Student: The target is a bacterial TetR family transcriptional regulator.

Target sequence: MKDKITYHALRLFDQHGFHGATLRDIYTAAGCKMPTIYYYFENKEDLFDKVVRVQFEELIERLGNEIPKDLSFEEACVYRIKQKKILSENDRLVYRLAIKTWLGFEGCEMSRQKLLLWEQERYHQNRVEYAEITSSMLWIKFITRSITNMIQRILLLDENPTDEEIREEISMILEVASQKK

Starting binder: SREELKEAVKESFKLLFDSVKEVRDDDDSDEDRKLLLKFLERQGSFFKKYFSDDDDPEVREYIKAVIKEYP

Computed backbone of the complex, before any changes:
């Protein structure tokens, strides 16, 4: 039942937003009643947090674990972009709602704050990962923002780059970022 | 909504061009300047591909100004 609630809540949040999706619509779609929602989730904010933010953080961790460890840094970046082209429909919805929540367009303030803290930790982890390209936090930010832009064009604007186009853009990003190294 | 998704991508371009302004240096070599300019022009082309002049002329002019300011 929890998985059915999660499945339908995700889609209703995507269609109607946090405020527009009612708990009644969610439990009706899942085939349960209000007490069943509260058995699994503390409130609507907790439901949104677990359906969007928690699933997003788990998705990013899962995708990172799928990257072969023997790839060069550049090839790992290419692999990461290619992963976004083949996300399941569920994972695409999770990603899109997480981006909107992070930007303040959607969701609740609790989930947004948790995403901001999670992002700050990833910048510090990127410093370690990106050391062979640059030690500059400004250039690490440049790489991160460039890759994020590629990902958002694929997931939000349905861009469908070829493998060659992905390699070309990643190569240019890294070449630009290595100038001061 | 579709408009919110487009706004997210517009913000991504703004943040990227802000990052370019932070990393450029008056002491950059001609080769480094040309490479960064080529990158900027490529990103400007992606923006034009997805956003018409009516979508956000303010962001479009910001991108042009960033490219123009980097000689």
């Amino acid at each position: 039942m929890k998985d059915k609630i999660t499945y339908h809540a995700l889609r209703l949040f995507d269609q109607h937003g946090f405020h527009g999706a009612t708990l009644r619509d969610i439990y009706t779609a899942a085939g349960c009643k209000m007490p069943t929602i509260y058995y699994y989730f503390e409130n609507k904010e907790d439901l949104f947090d677990k359906v969007v933010r928690v699933q997003f953080e788990e998705l990013i961790e899962r995708l990172g674990n799928e990257i072969p460890k023997d790839l060069s840094f550049e090839e790992a970046c290419v692999y990461r972009i290619k992963q976004k082209k083949i996300l399941s429909e569920n994972d695409r919805l999770v990603y899109r709602l997480a981006i909107k929540t992070w930007l303040g367009f959607e969701g609740c303030e609790m989930s947004r704050q948790k995403l901001l803290l999670w992002e700050q930790e990833r910048y510090h982890q990127n410093r370690v990962e990106y050391a062979e390209i640059t030690s500059s936090m400004l250039w690490i930010k440049f790489i991160t923002r460039s890759i994020t832009n590629m990902i958002q064009r694929i997931l939000l604007l349905d861009e469908n780059p070829t493998d060659e186009e992905i390699r070309e853009e990643i190569s240019m990003i890294l070449e630009v970022a290595s100038q001061k190294k | 909504s579709r408009e919110e998704l487009k706004e997210a991508v517009k913000e991504s371009f703004k943040l990227l061009f802000d990052s370019v302004k932070e990393v450029r240096d008056d002491d950059d070599s001609d080769e480094d300047r040309k490479l960064l300019l080529k990158f900027l022009e490529r990103q400007g082309s992606f923006f034009k591909k997805y956003f018409s002049d009516d979508d956000d002329p303010e962001v479009r002019e910001y991108i042009k100004a960033v490219i123009k300011e980097y000689p």

Tutor: The structures are computed, so every binding effect is a prediction rather than a measurement.

Student: Does L5N/D27L/F46N impair binding of this binder to the target?

Tutor: No, it improves predicted binding and becomes the running best. Binder N5 gives up leucine's contact with target R96, stays against L156, and hydrogen-bonds to K100 and the L156 backbone. L27 brings a hydrophobic side chain to target W139, while N46 stays against target R153 and hydrogen-bonds to E169. Each plausibly suits its surroundings, but none can be credited alone.

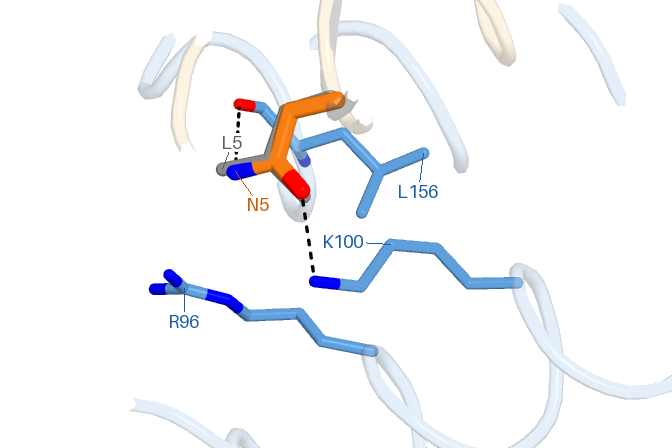
L5N, with the old side chain in gray, the new one in orange, and target R96, K100 and L156 in blue. These views use one predicted model apiece and draw its polar contacts as dashes; the text counts only contacts that most of the models share.

Student: Does the S1V/L15V/Y50F mutant bind less well than the running best?

Tutor: No, it is predicted to bind about as well, and a tie leaves the running best unchanged. Without tyrosine's hydroxyl, binder F50 loses the hydrogen bond to target E159, but still lies against L157 and E159 and adds R153. V15 touches target R145 without the former backbone hydrogen bond. Gains and losses may cancel.

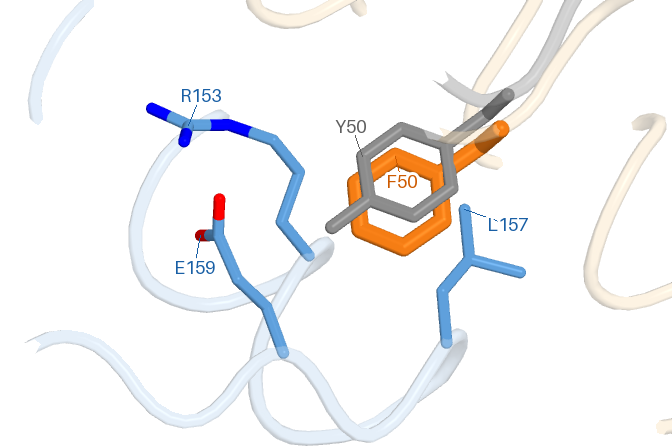
Y50F beside target R153, L157 and E159.

Student: Is E4Q/D26A/D28N better, worse or a tie?

Tutor: A predicted tie. Binder Q4 removes a negative charge near target E106, while A26 loses the hydrogen bond to target W139. Position 28 has no lasting contact either way. Reduced repulsion may offset the lost bond, or neither may matter much.

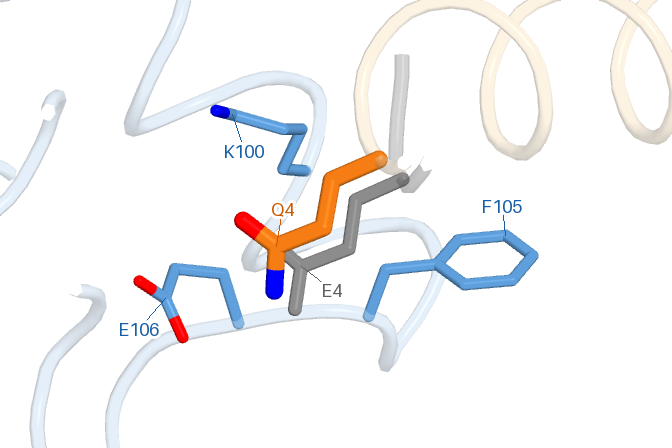
E4Q with target K100, F105 and E106.

Student: Does S19K/D26E/L35D impair binding?

Tutor: No, modeled binding is left intact. Binder K19 trades serine's hydrogen bond to the target F142 backbone for contact with K141 and F142. E26 rests on target L138 instead of bonding to W139. D35 puts a like charge near target E175, which the mutant as a whole tolerates.

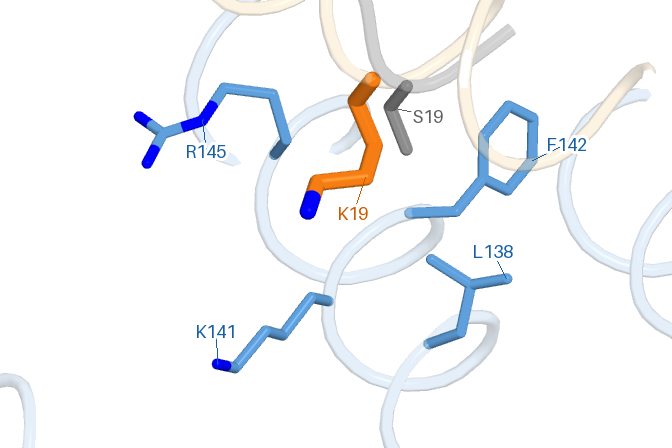
S19K among target L138, K141, F142 and R145.

Student: Does S19L/D26I bind less well than the running best?

Tutor: No, just as well by prediction. Binder L19 lies against target K141, F142 and R145, and I26 against target L138 and W139. This nonpolar contact may compensate for the hydrogen bonds both positions surrender and the lost salt bridge from binder E22 to target K141.

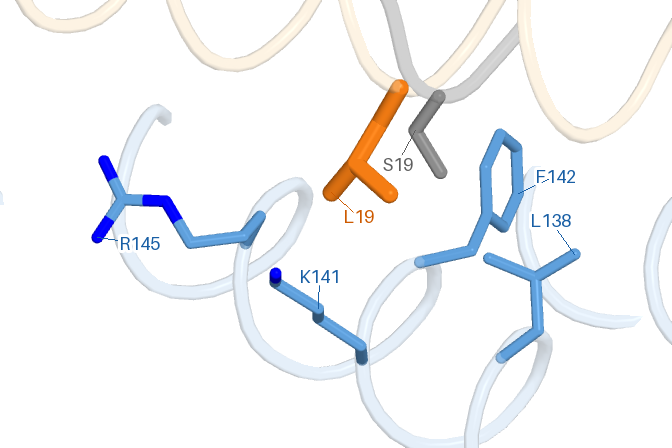
S19L with target L138, K141, F142 and R145.

Student: How would you tag F13L/L15M/V20Q: better, worse or tie?

Tutor: Worse, in the prediction. Binder F13 rests against target N149 and R153, whereas the smaller leucine only grazes N149. Polar Q20 loses most of valine's contact with target F142, while M15 preserves the interactions with target R145. Poorer packing is a likely cause, though the substitutions are not separated.

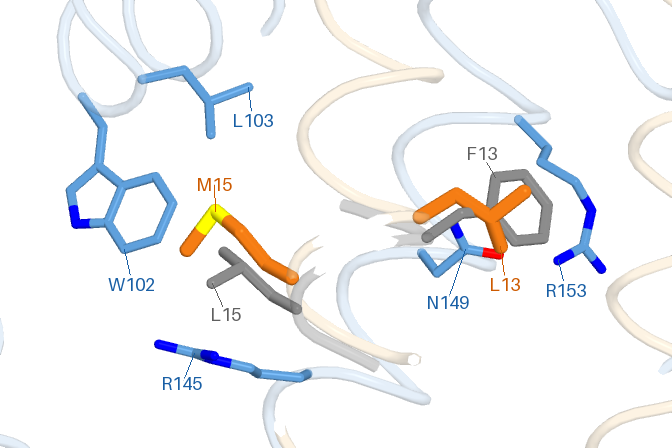
L15M and F13L with target W102, L103, R145, N149 and R153.

Student: Does E4T/E7K weaken binding?

Tutor: No, binding is expected to hold. Binder T4 removes the like charge near target E106 but makes little contact. Position 7 leans on target F105 as either glutamate or lysine, suggesting that the ring meets the side chain's carbon stretch regardless of charge.

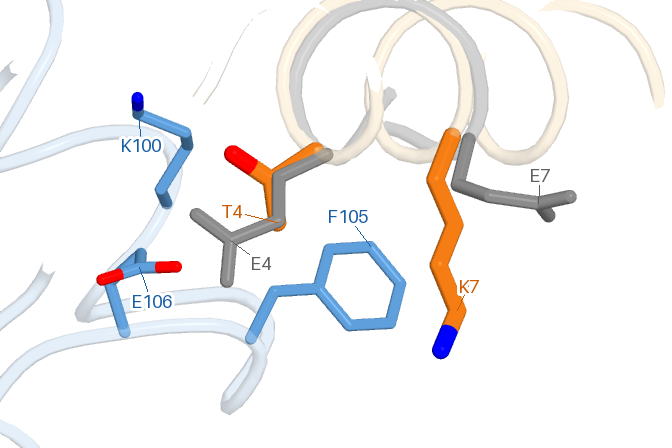
E4T and E7K near target K100, F105 and E106.

Student: Does S19I/R42K bind less well than the running best?

Tutor: No, its computed binding is similar. Binder I19 replaces serine's hydrogen bond with packing against target K141, F142 and R145. K42 keeps the contact with target M172 but loses arginine's salt bridge to E168, so that bridge appears dispensable here.

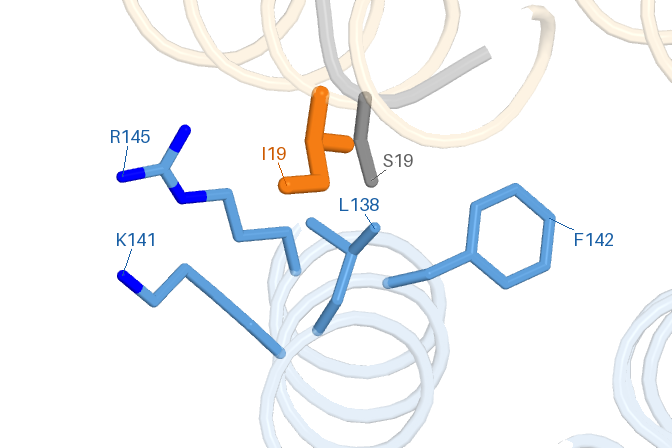
S19I beside target L138, K141, F142 and R145.

Student: Better, worse or tie for E11K/L40A?

Tutor: Better by prediction, so both substitutions join the running best. Binder E11 has no stable partner, but K11 reaches target L103 and F105 and hydrogen-bonds to the L103 backbone. Lysine suits such a site, with a carbon chain for nonpolar neighbors and an amine for a carbonyl. Position 40 makes no steady contact before or after, so K11 is the likelier contributor, although A40 could act indirectly. Binder S19 also switches its hydrogen bond from target F142 to R145.

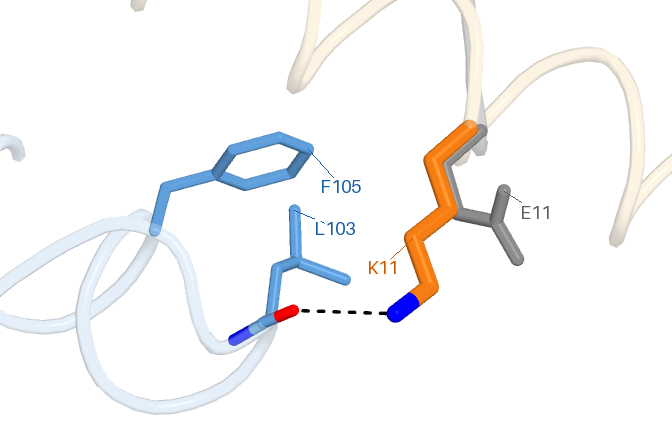
E11K with target L103 and F105.

Student: Does V9L/L15I/S19I impair binding?

Tutor: No, predicted binding is preserved. Binder L9 keeps target Q152 and L157 while exchanging L156 for R153. I15 moves from target R145 to W102, and I19 lies along target K141, F142 and R145 without serine's hydrogen bond. The contacts seem to be redistributed without net benefit.

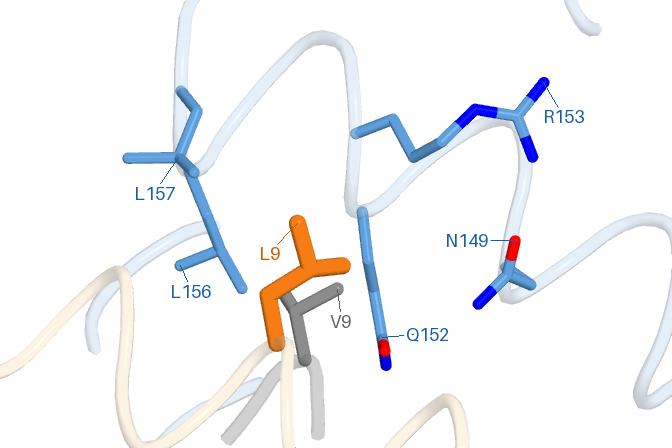
V9L among target N149, Q152, R153, L156 and L157.

Student: Does the V23R/I67K mutant bind less well than the running best?

Tutor: Yes, less well in the model. Binder R23 touches the same target residues as valine, L138, W139 and F142, but nearby binder D26 loses its hold on L138 and W139. Position 67, in the binder's third helix, has no regular target contact. Arginine might crowd its neighbors, or lysine might unsettle the binder's fold; the contacts do not decide which.

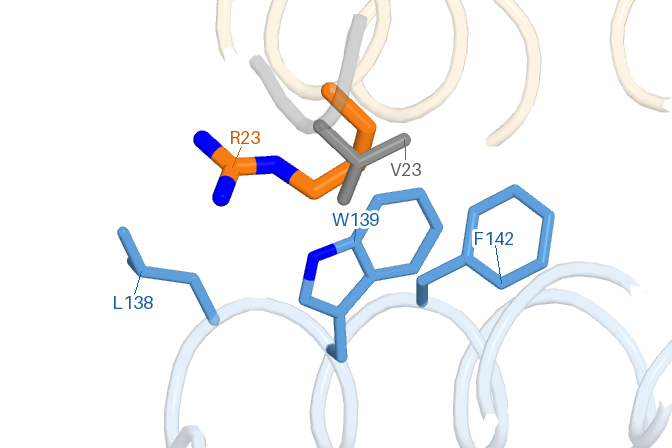
V23R beside target L138, W139 and F142.

Student: Which tag fits E4I/V9L/V23R: better, worse or tie?

Tutor: Tie is the prediction. Binder I4 sheds the like charge beside target E106 and adds contact with F105, L9 again reaches target R153, and R23 keeps valine's partners. V23R therefore need not lower predicted binding: either its companions compensate here, or I67K accounts for the previous loss.

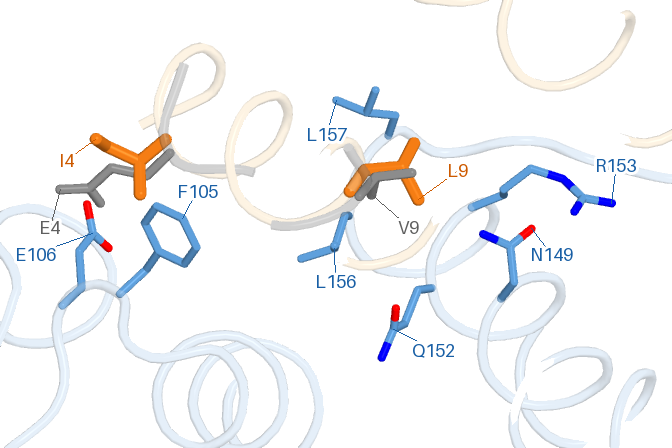
V9L and E4I with target F105, E106, Q152, R153, L156 and L157.

Student: Is binding impaired by V9L/V20I?

Tutor: No, it is computed to stay about the same. Binder L9 once more swaps target L156 for R153, and I20 only brushes target F142, as valine does in the running best. The added bulk brings no evident advantage.

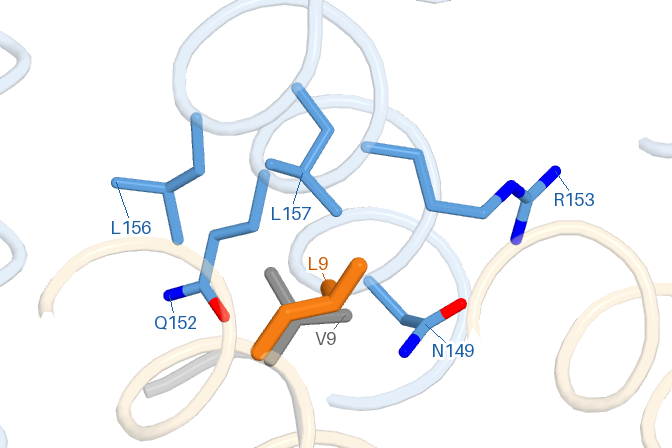
V9L with target N149, Q152, R153, L156 and L157.

Student: Does D32A/R42L bind less well than the running best?

Tutor: No, it is expected to bind just as well. Binder A32 gains a contact with target Q179, and L42 keeps target M172 while adding E169. Position 42 apparently needs no positive charge, despite the acidic target residues nearby.

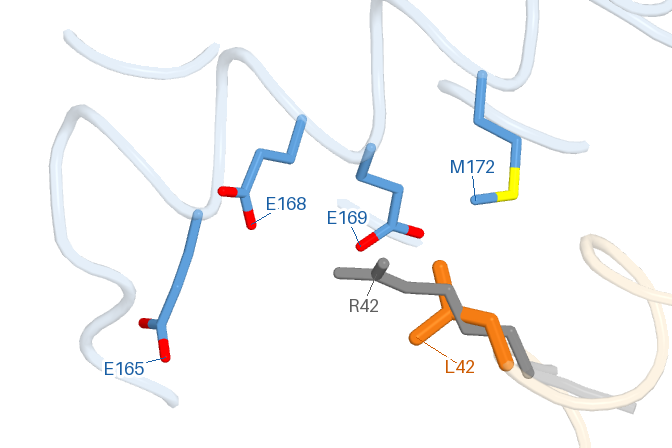
R42L near target E165, E168, E169 and M172.

Student: Is F13L/L35E/R42H better, worse or a tie?

Tutor: Worse, as modeled. Binder L13 again loses target R153 and most contact with N149, and neighboring binder S12 loses its hydrogen bond to N149. E35 puts a negative charge beside target E175, while H42 keeps target M172 and adds E169. Since an acid at 35 and other replacements at 42 appear in ties, suspicion falls mainly on F13L.

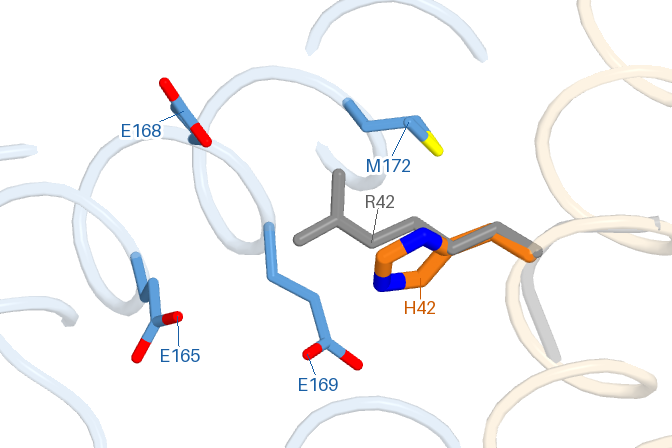
R42H with target E165, E168, E169 and M172.

Student: Does S12N/L16P/F39E impair binding?

Tutor: Yes, predicted binding is severely impaired, and the binder shifts on the target. Binder N12 touches target L103 instead of bonding to N149. P16 gives up target R145, S146 and N149 for F142, and E39 keeps target F142 but loses M172 and I173. Proline tends to disrupt helices, and glutamate is a poor match for a hydrophobic patch, so several causes are plausible.

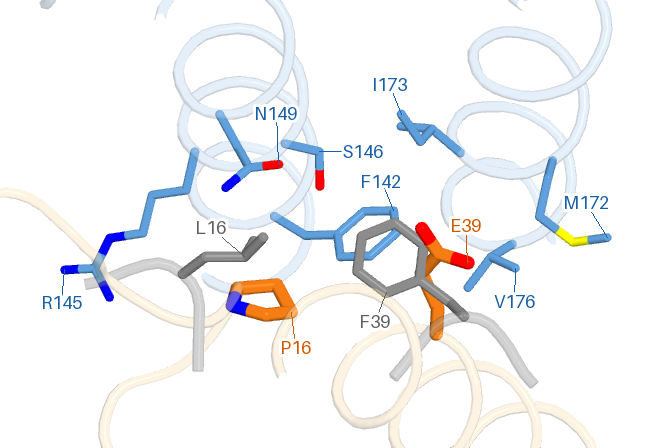
F39E and L16P with target F142, R145, S146, N149, M172 and I173.

Student: Does K11L/N46A bind less well than the running best?

Tutor: No, about equally well by prediction. Binder L11 only skims target L103, and A46 hardly reaches target R153; both lose their hydrogen bonds. The contacts do not explain this tie, which cautions against crediting the earlier gains to hydrogen bonds from K11 or N46.

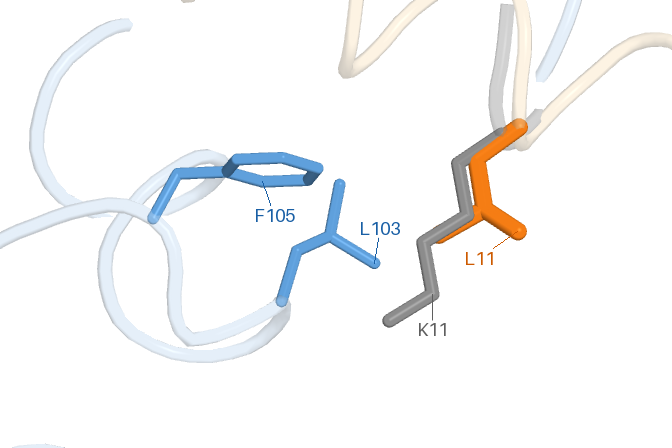
K11L beside target L103 and F105.

Student: Which design comes out best overall?

Tutor: The one carrying L5N/E11K/D27L/L40A/F46N. It is predicted to bind better than the starting binder, with a confidently modeled interface.

Its sequence: SREENKEAVKKSFKLLFDSVKEVRDDLDSDEDRKLLLKFAERQGSNFKKYFSDDDDPEVREYIKAVIKEYP

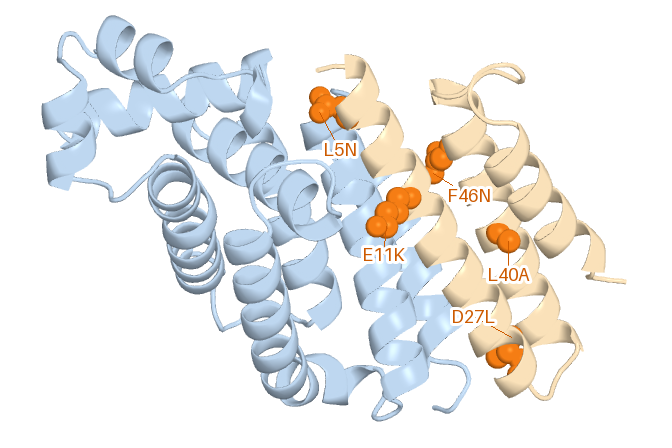
The whole final complex, with the target in pale blue, the binder in pale orange, and side chains that differ from the start as orange spheres.

Student: What does this target want from a binder?

Tutor: The predictions favor a hydrophobic center spread over the binder's first two helices: an aromatic ring at 13 against target N149 and R153, leucine at 16 along target R145, S146 and N149, and an aromatic ring at 39 on target F142, M172 and I173. Beside them, a small polar residue at 12 bonds to target N149. This is inferred from combined substitutions, with the most consistent support for F13.

Around that center, they favor asparagine at 5 near target K100, leucine at 27 on target W139 and asparagine at 46 near target R153 as a set, and lysine at 11 by target L103 and F105 together with alanine at 40. Binder positions 4, 9, 19, 26 and 42 accept alternatives without clear gain.

They argue against shrinking F13, against combining proline at 16 and an acid at 39 with asparagine at 12, and against putting positive charges at both 23 and 67. Preserving the central packing appears to matter more than keeping any one outlying hydrogen bond or salt bridge.